The binder covers a patch of strands and an adjoining helix on a ribosomal subunit interface protein from Bacteroidota, a surface that mixes charged and hydrophobic side chains. The binder is a nanobody, with binding loops CDR1, CDR2 and CDR3. All structures and binding changes here are computed predictions, not observations.

Target: MQIYIHSVRFDAEKKLINFINKKMEKLIKFDDELISSDVFLRIENSTDKSNKLVEVKINSGFKELFASKKRETFEEAVDNVQEILIRLVKKNKQKKRST

Starting nanobody: DVQLVESGGGLVQPGGSLRLSCAASGFTFDDYYMGWFRQAPGKEREFIGAINHIGDLTFYAVSVKGRFTISRDNSKNTLYLQMNSLRPEDTAVYYCAASDDGVFSGDFGADYWGQGTLVTVSS

This is the structural model for those sequences.
């Protein structure tokens, strides 16, 4: 699976990029036909500390899958999005087989 | 409290165009991802596409990509679906939906749903 990481209006540190790549690569365990992932990292203008937004779009070849989370850190948001995407990927794979 | 009200449905000829609107109230519209679904008679509800909270990221089902365009106007709390090159198989009840995390899957379904507007594509 190809992984594209987009840091919107800021430069993401290499440690964060490596963390995201590692987390997104694990999705292949649940569906090895995934084509690509676009990960959007945003820092939103907010008065609260939970202003790190992660948006992930998955091209599964069947449907596009999407999830987002906003947390105090990008790492926490990525972890939460990964958990959601694992469930979506599993469900999407079941539907592909039953069409 | 929360309301999503679709409008703009009707009868249109094949090859025609139609613009649907979804008026939202009772929640902070620009905190939510918005989506469109449709349900043809005797079929399961089908995801059409969605747009993020600020309107700069859209994603579409393969069946409508290139023909349908989703947009939003946060100043009017309104979601739009522009449908071009309509075909008889686009005949369905069209629903708008809201999700705070952009997940529109059945397990994680949308937080709010509209009641739908009928679109009929027939000569």

Numbering runs sequentially along each chain, and residues are the nanobody's unless labelled as the target's. Each candidate is built on and compared with the template, the best design so far, which changes only where stated.

## Candidate 1

Q: N52 hydrogen-bonds to target E55, S105 grazes target L88, and F108 rests against target R87. Do N52->D, S105->Q and F108->N tighten or loosen predicted binding?

A: They loosen it greatly, leaving no reliable pose. An acid facing target E55 and the lost aromatic ring may both contribute.

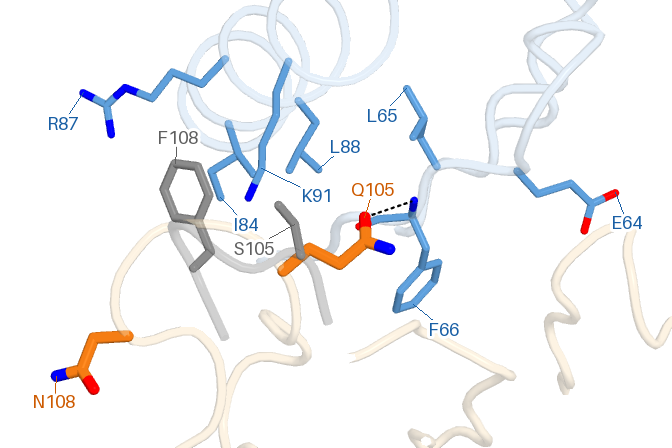
S105->Q and F108->N near target R87, L88 and K91, with old side chains gray, new ones orange and target residues blue. Here and below, any dashes link polar atoms that lie close in one sampled model; the text follows the consensus of the predictions, so the two can differ.

## Candidate 2

Q: D56 forms a salt bridge with target R42, F59 lies against target K57, E64 and F66, and F108 meets target R87. Do D56->L, F59->Y and F108->M improve, impair or maintain binding?

A: Severe impairment is predicted, with no dependable placement. Losing the charge pair is one possible cause.

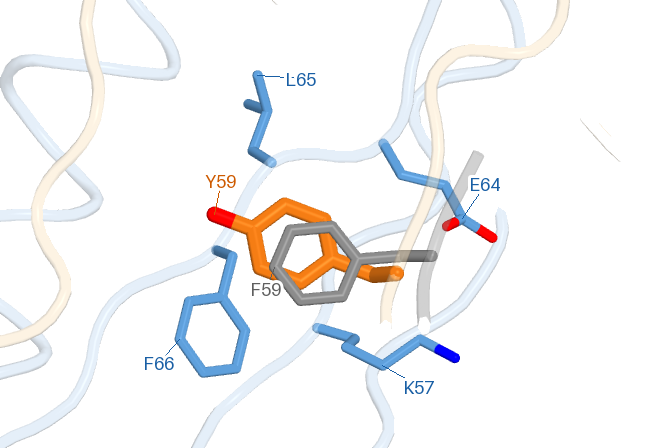
F59->Y beside target K57, E64 and F66.

## Candidate 3

Q: G106 brushes target K91. Would G106->N compromise the hold?

A: Unlikely; the modelled hold stays about the same. Asparagine finds no lasting contact, so it apparently adds little.

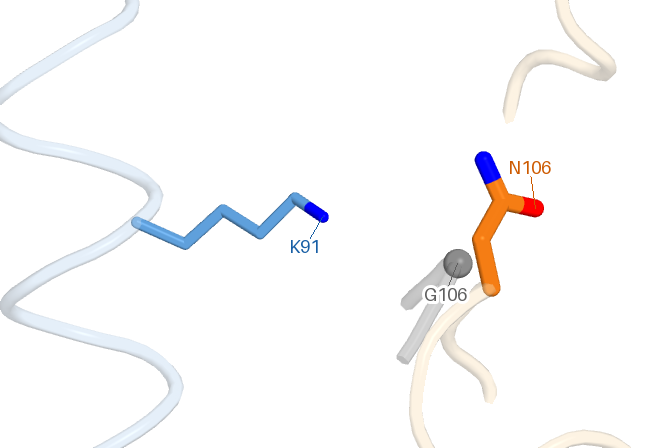
G106->N near target K91.

## Candidate 4

Q: D30 has no stable contact, while S105 and G106 skim target L88 and K91 respectively. Up, down or flat: binding after D30->S, S105->D and G106->E?

A: Up, by prediction, and this becomes the template. D105 forms a salt bridge with target K91, and E106 with target K91 and K95; S30 stays unengaged. The acids plausibly complement the helix's positive charge, though no swap is tested alone.

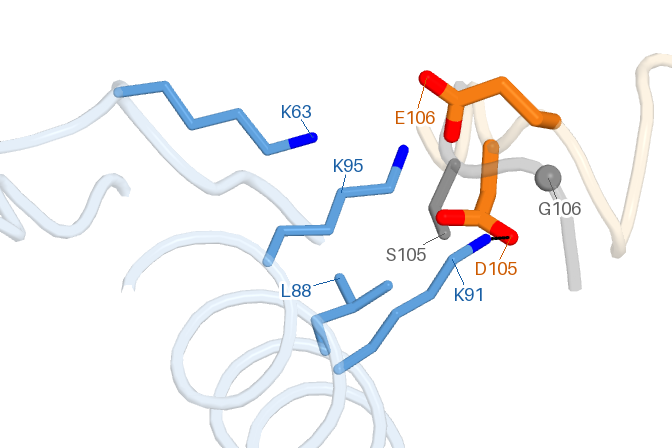
S105->D and G106->E near target L88, K91 and K95.

## Candidate 5

Q: T58 has a backbone hydrogen bond to target K57, V103 nestles against target A67 and I84, and D105 pairs with target K91. Is binding tighter or looser with T58->V, V103->L and D105->F?

A: Looser, as computed. V58 loses the hydrogen bond, L103 keeps the same partners, and F105 leans on target L88. Y33 also loses its bond to target S68. The added hydrophobic bulk seems not to repay the lost polar contacts.

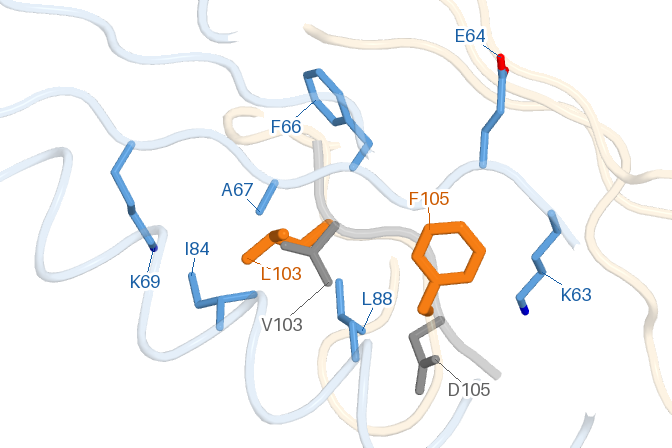
V103->L and D105->F near target A67, I84 and L88.

## Candidate 6

Q: G102 grazes target F66 and S68, E106 pairs with target K91 and K95, and D107 with target K91. What should G102->S, E106->R and D107->R do to binding?

A: They are predicted to impair it badly, and no credible pose emerges. The arginines probably repel the lysines that the acids attract.

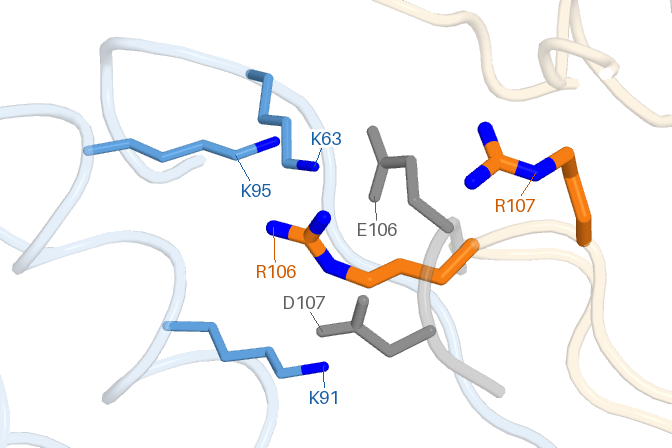
E106->R and D107->R near target K63, K91 and K95.

## Candidate 7

Q: D56 pairs with target R42. Would D56->G weaken the hold?

A: Yes, the predicted hold weakens. Glycine makes no lasting contact, and this lone swap suggests that the salt bridge matters, although extra loop flexibility could also contribute.

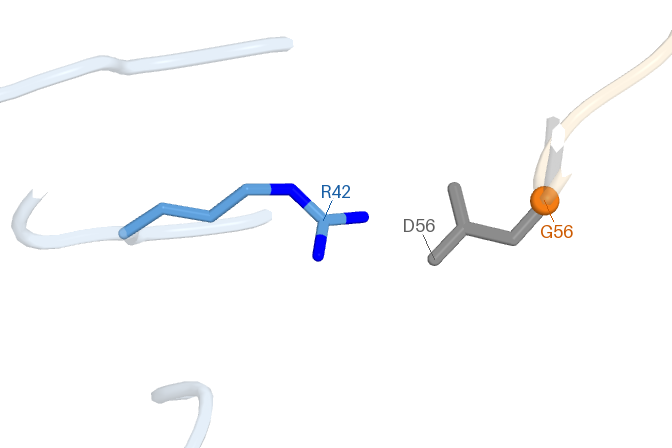
D56->G beside target R42.

## Candidate 8

Q: N52 hydrogen-bonds to target E55. Up, down or flat after N52->W?

A: Far down in modelled binding, without a trustworthy pose. Tryptophan is probably too bulky for this spot.

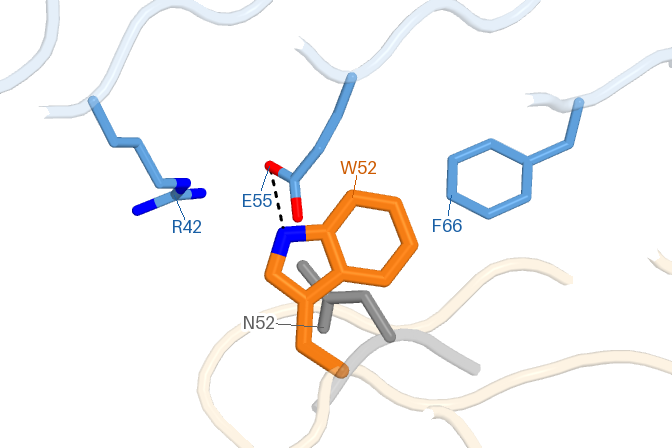
N52->W near target R42, E55 and F66.

## Candidate 9

Q: L57 sits against target F40 and F66, D100 has no regular partner, and E106 pairs with target K91 and K95. Do L57->K, D100->E and E106->P bind more tightly or more loosely?

A: Far more loosely, by prediction, and the placement is uncertain. Lysine may be unwelcome among the aromatic rings, while proline removes a charge and constrains the loop.

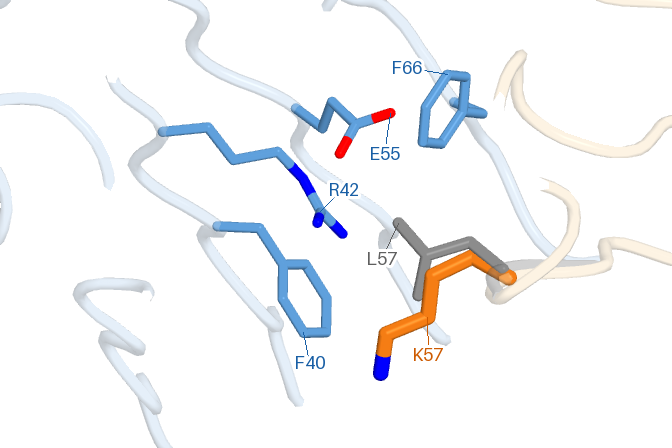
L57->K, laid onto the template's pose, near target F40 and F66.

## Candidate 10

Q: F59 lies against target K57, E64 and F66. Does F59->L improve, impair or maintain binding?

A: It improves predicted binding and joins the template. Leucine keeps the same partners, while E106 loses its bridge to target K91. The contacts do not explain the gain.

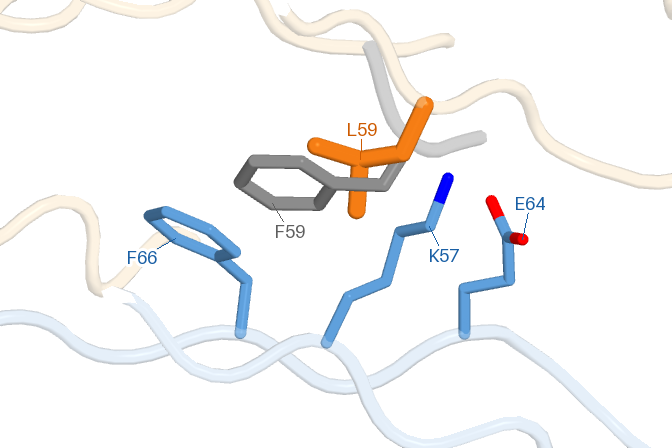
F59->L beside target K57, E64 and F66.

## Candidate 11

Q: L59 meets target K57, E64 and F66, D100 brushes target S68, and E106 pairs with target K95. Would L59->F, D100->E and E106->P compromise the hold?

A: Yes, the computed hold slips. F59 misses target E64, E100 remains marginal, and P106 loses the salt bridge. Undoing the favorable leucine probably contributes, as may the missing acid.

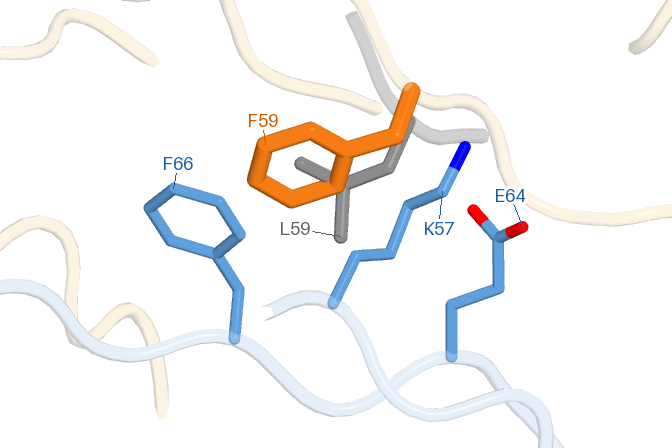
L59->F beside target K57, E64 and F66.

## Candidate 12

Q: N52 and H53 hydrogen-bond to target E55 and E44 respectively, and D105 pairs with target K63 and K91. Up, down or flat after N52->V, H53->K and D105->Y?

A: Predicted binding goes down. V52 rests against target E55 and F66, K53 scarcely reaches target E44, and Y105 meets target L65. Packing seems a poor substitute for these polar links.

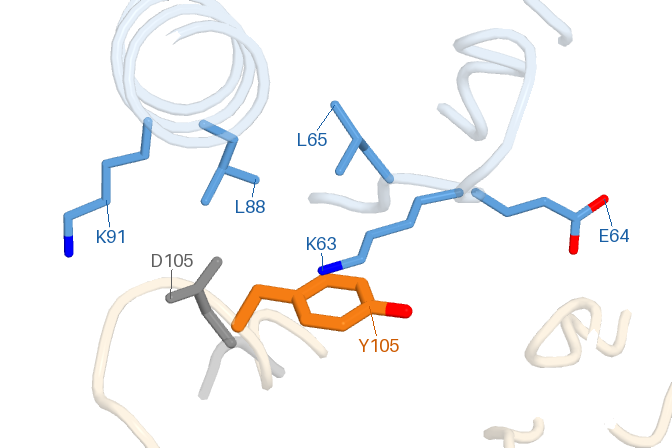
D105->Y near target K63, L65 and K91.

## Candidate 13

Q: Y33 hydrogen-bonds to target E55 and S68, L57 touches target F40 and E55, and L59 touches target K57 and E64. All contact target F66. Is binding tighter or looser with Y33->W, L57->Y and L59->E?

A: Much looser, as modelled, with no convincing pose. Larger rings may crowd the strands, and E59 may repel target E64.

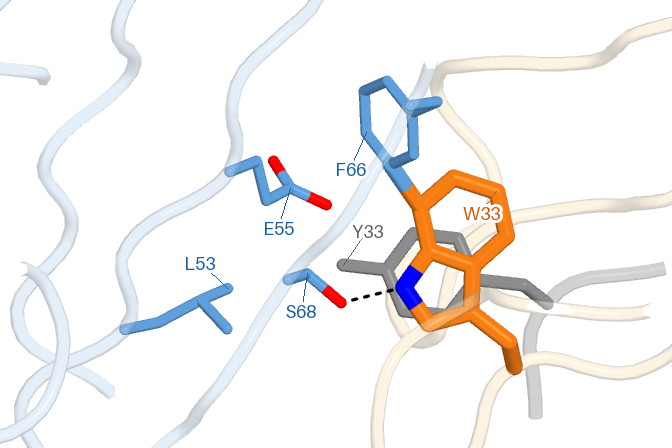
Y33->W near target E55, F66 and S68.

## Candidate 14

Q: D107 lies against target K91 and pairs with its charge. Does D107->E improve, impair or maintain binding?

A: It roughly maintains predicted binding. Glutamate loses the packing but keeps the salt bridge, suggesting that charge matters more than length.

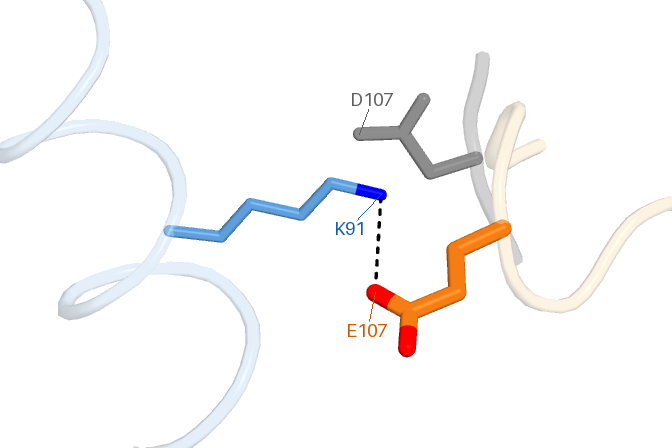
D107->E beside target K91.

## Candidate 15

Q: L57 touches target F40, E55 and F66. D101 makes backbone hydrogen bonds with target S68 and pairs with target K69, while D105 pairs with target K63 and K91. Would L57->V, D101->E and D105->F weaken the hold?

A: Yes, a weaker hold is expected. V57 retains the aromatic partners, E101 only grazes target S68 and K69, and F105 spreads over target L65, L88, K91 and N92. The lost polar links probably outweigh this packing and a regained bond from T58 to target K57.

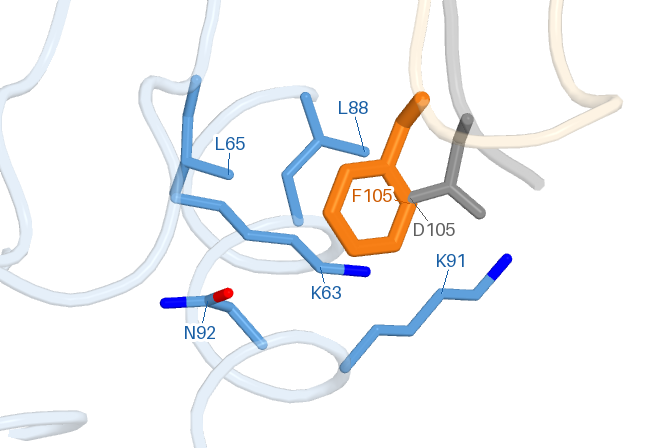
D105->F near target L65, L88, K91 and N92.

## Candidate 16

Q: A110, in CDR3, has no persistent target contact. Up, down or flat after A110->I?

A: Computed binding goes up, and the swap enters the template. Isoleucine has no lasting contact either, and D107 loses its packing against target K91. Contacts leave the gain unexplained; better support for the loop is one guess.

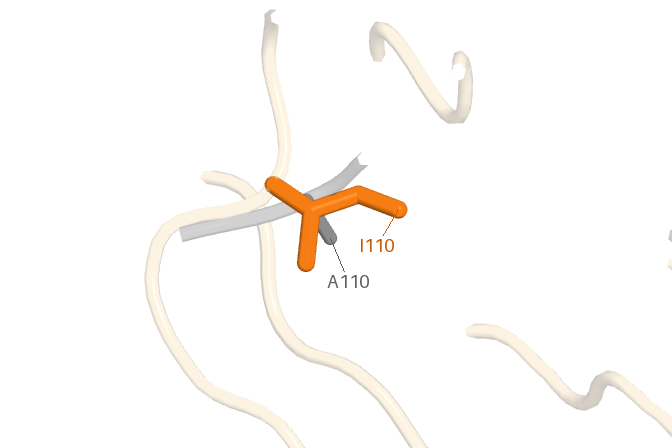
A110->I, with no target residue near enough to draw.

## Candidate 17

Q: L57 now rests against target F40 and E55. Does L57->W tighten or loosen binding?

A: It loosens predicted binding sharply. Tryptophan hydrogen-bonds to target E55 and meets target K57 and F66, but leaves target F40. Its bulk probably fits poorly despite the new contacts.

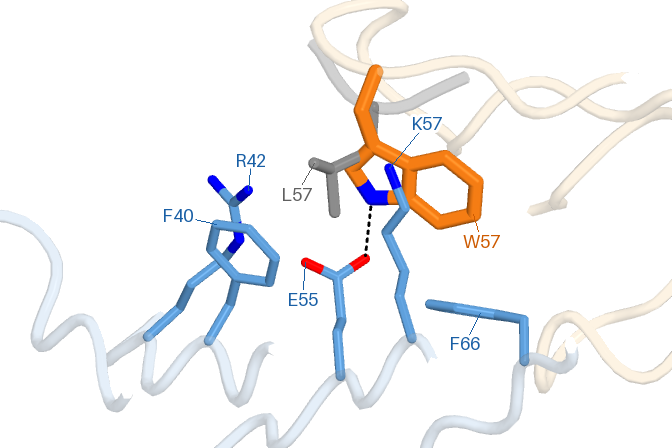
L57->W near target F40, E55, K57 and F66.

## Candidate 18

Q: Y33 hydrogen-bonds to target E55 and S68 and lies against target F66. Does Y33->H improve, impair or maintain binding?

A: Modelled binding is about unchanged. Histidine keeps target F66 and S68, and D101 gains packing against target K69. The bond to target E55 appears dispensable here.

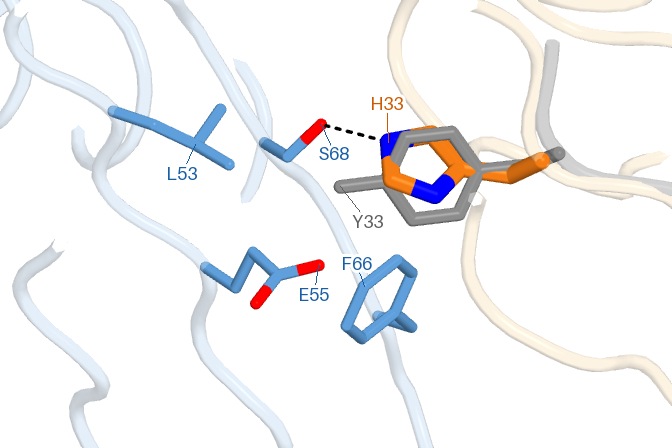
Y33->H near target E55, F66 and S68.

## Candidate 19

Q: T58 only skims target K57. Would T58->D compromise the hold?

A: Unlikely; the predicted hold is similar. D58 gains a backbone hydrogen bond to target K57 while L59 loses its packing against target F66, so the effects may cancel.

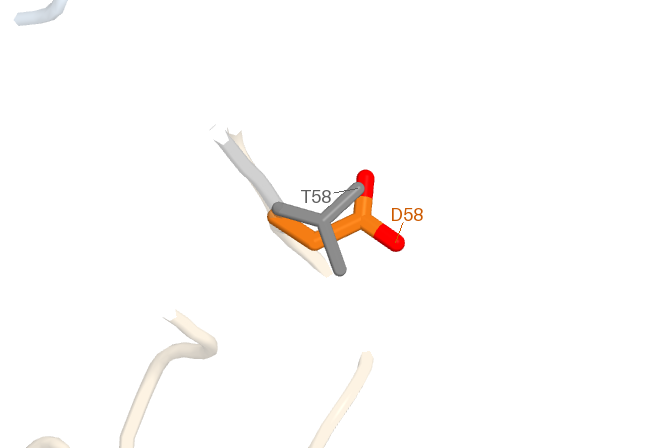
T58->D, shown without target residues.

## What the target favors

The best design is candidate 16, predicted to bind far better than the start. It carries D30->S, F59->L, S105->D, G106->E and A110->I.

Final nanobody: DVQLVESGGGLVQPGGSLRLSCAASGFTFSDYYMGWFRQAPGKEREFIGAINHIGDLTLYAVSVKGRFTISRDNSKNTLYLQMNSLRPEDTAVYYCAASDDGVFDEDFGIDYWGQGTLVTVSS

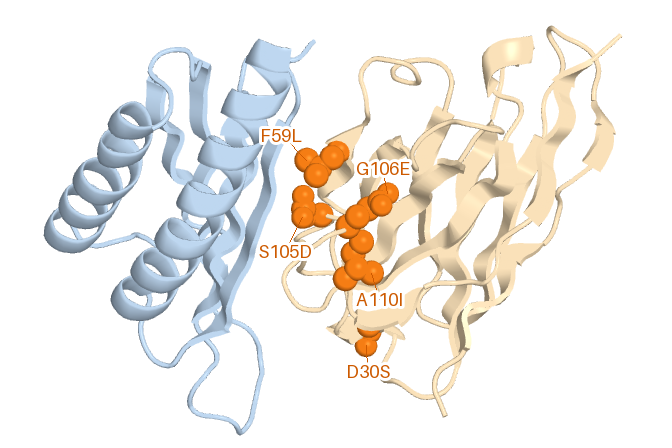
The final complex, with the target pale blue, the binder pale orange and changed side chains as orange spheres.

Along the target's strands, the predictions favor a hydrogen-bonding ring at binder position 33, compact polar N52 and H53 facing target E55 and E44, and an acid at 56 for target R42. Leucine suits both 57 and 59, and D101 anchors CDR3 to target S68 and K69.

Toward the helix, they favor acids at binder positions 105 to 107, with D105 and D107 pairing with target K91. Hydrophobic V103 covers target A67 and L88, and F108 covers target R87 and L88. Isoleucine at 110 is favored without steady target contact.

The predictions argue against tryptophan at binder positions 52 or 57 and against removing the acid at 56. Less certainly, because those swaps come in groups, they also disfavor aromatics at 105 and positive charge at 106 and 107.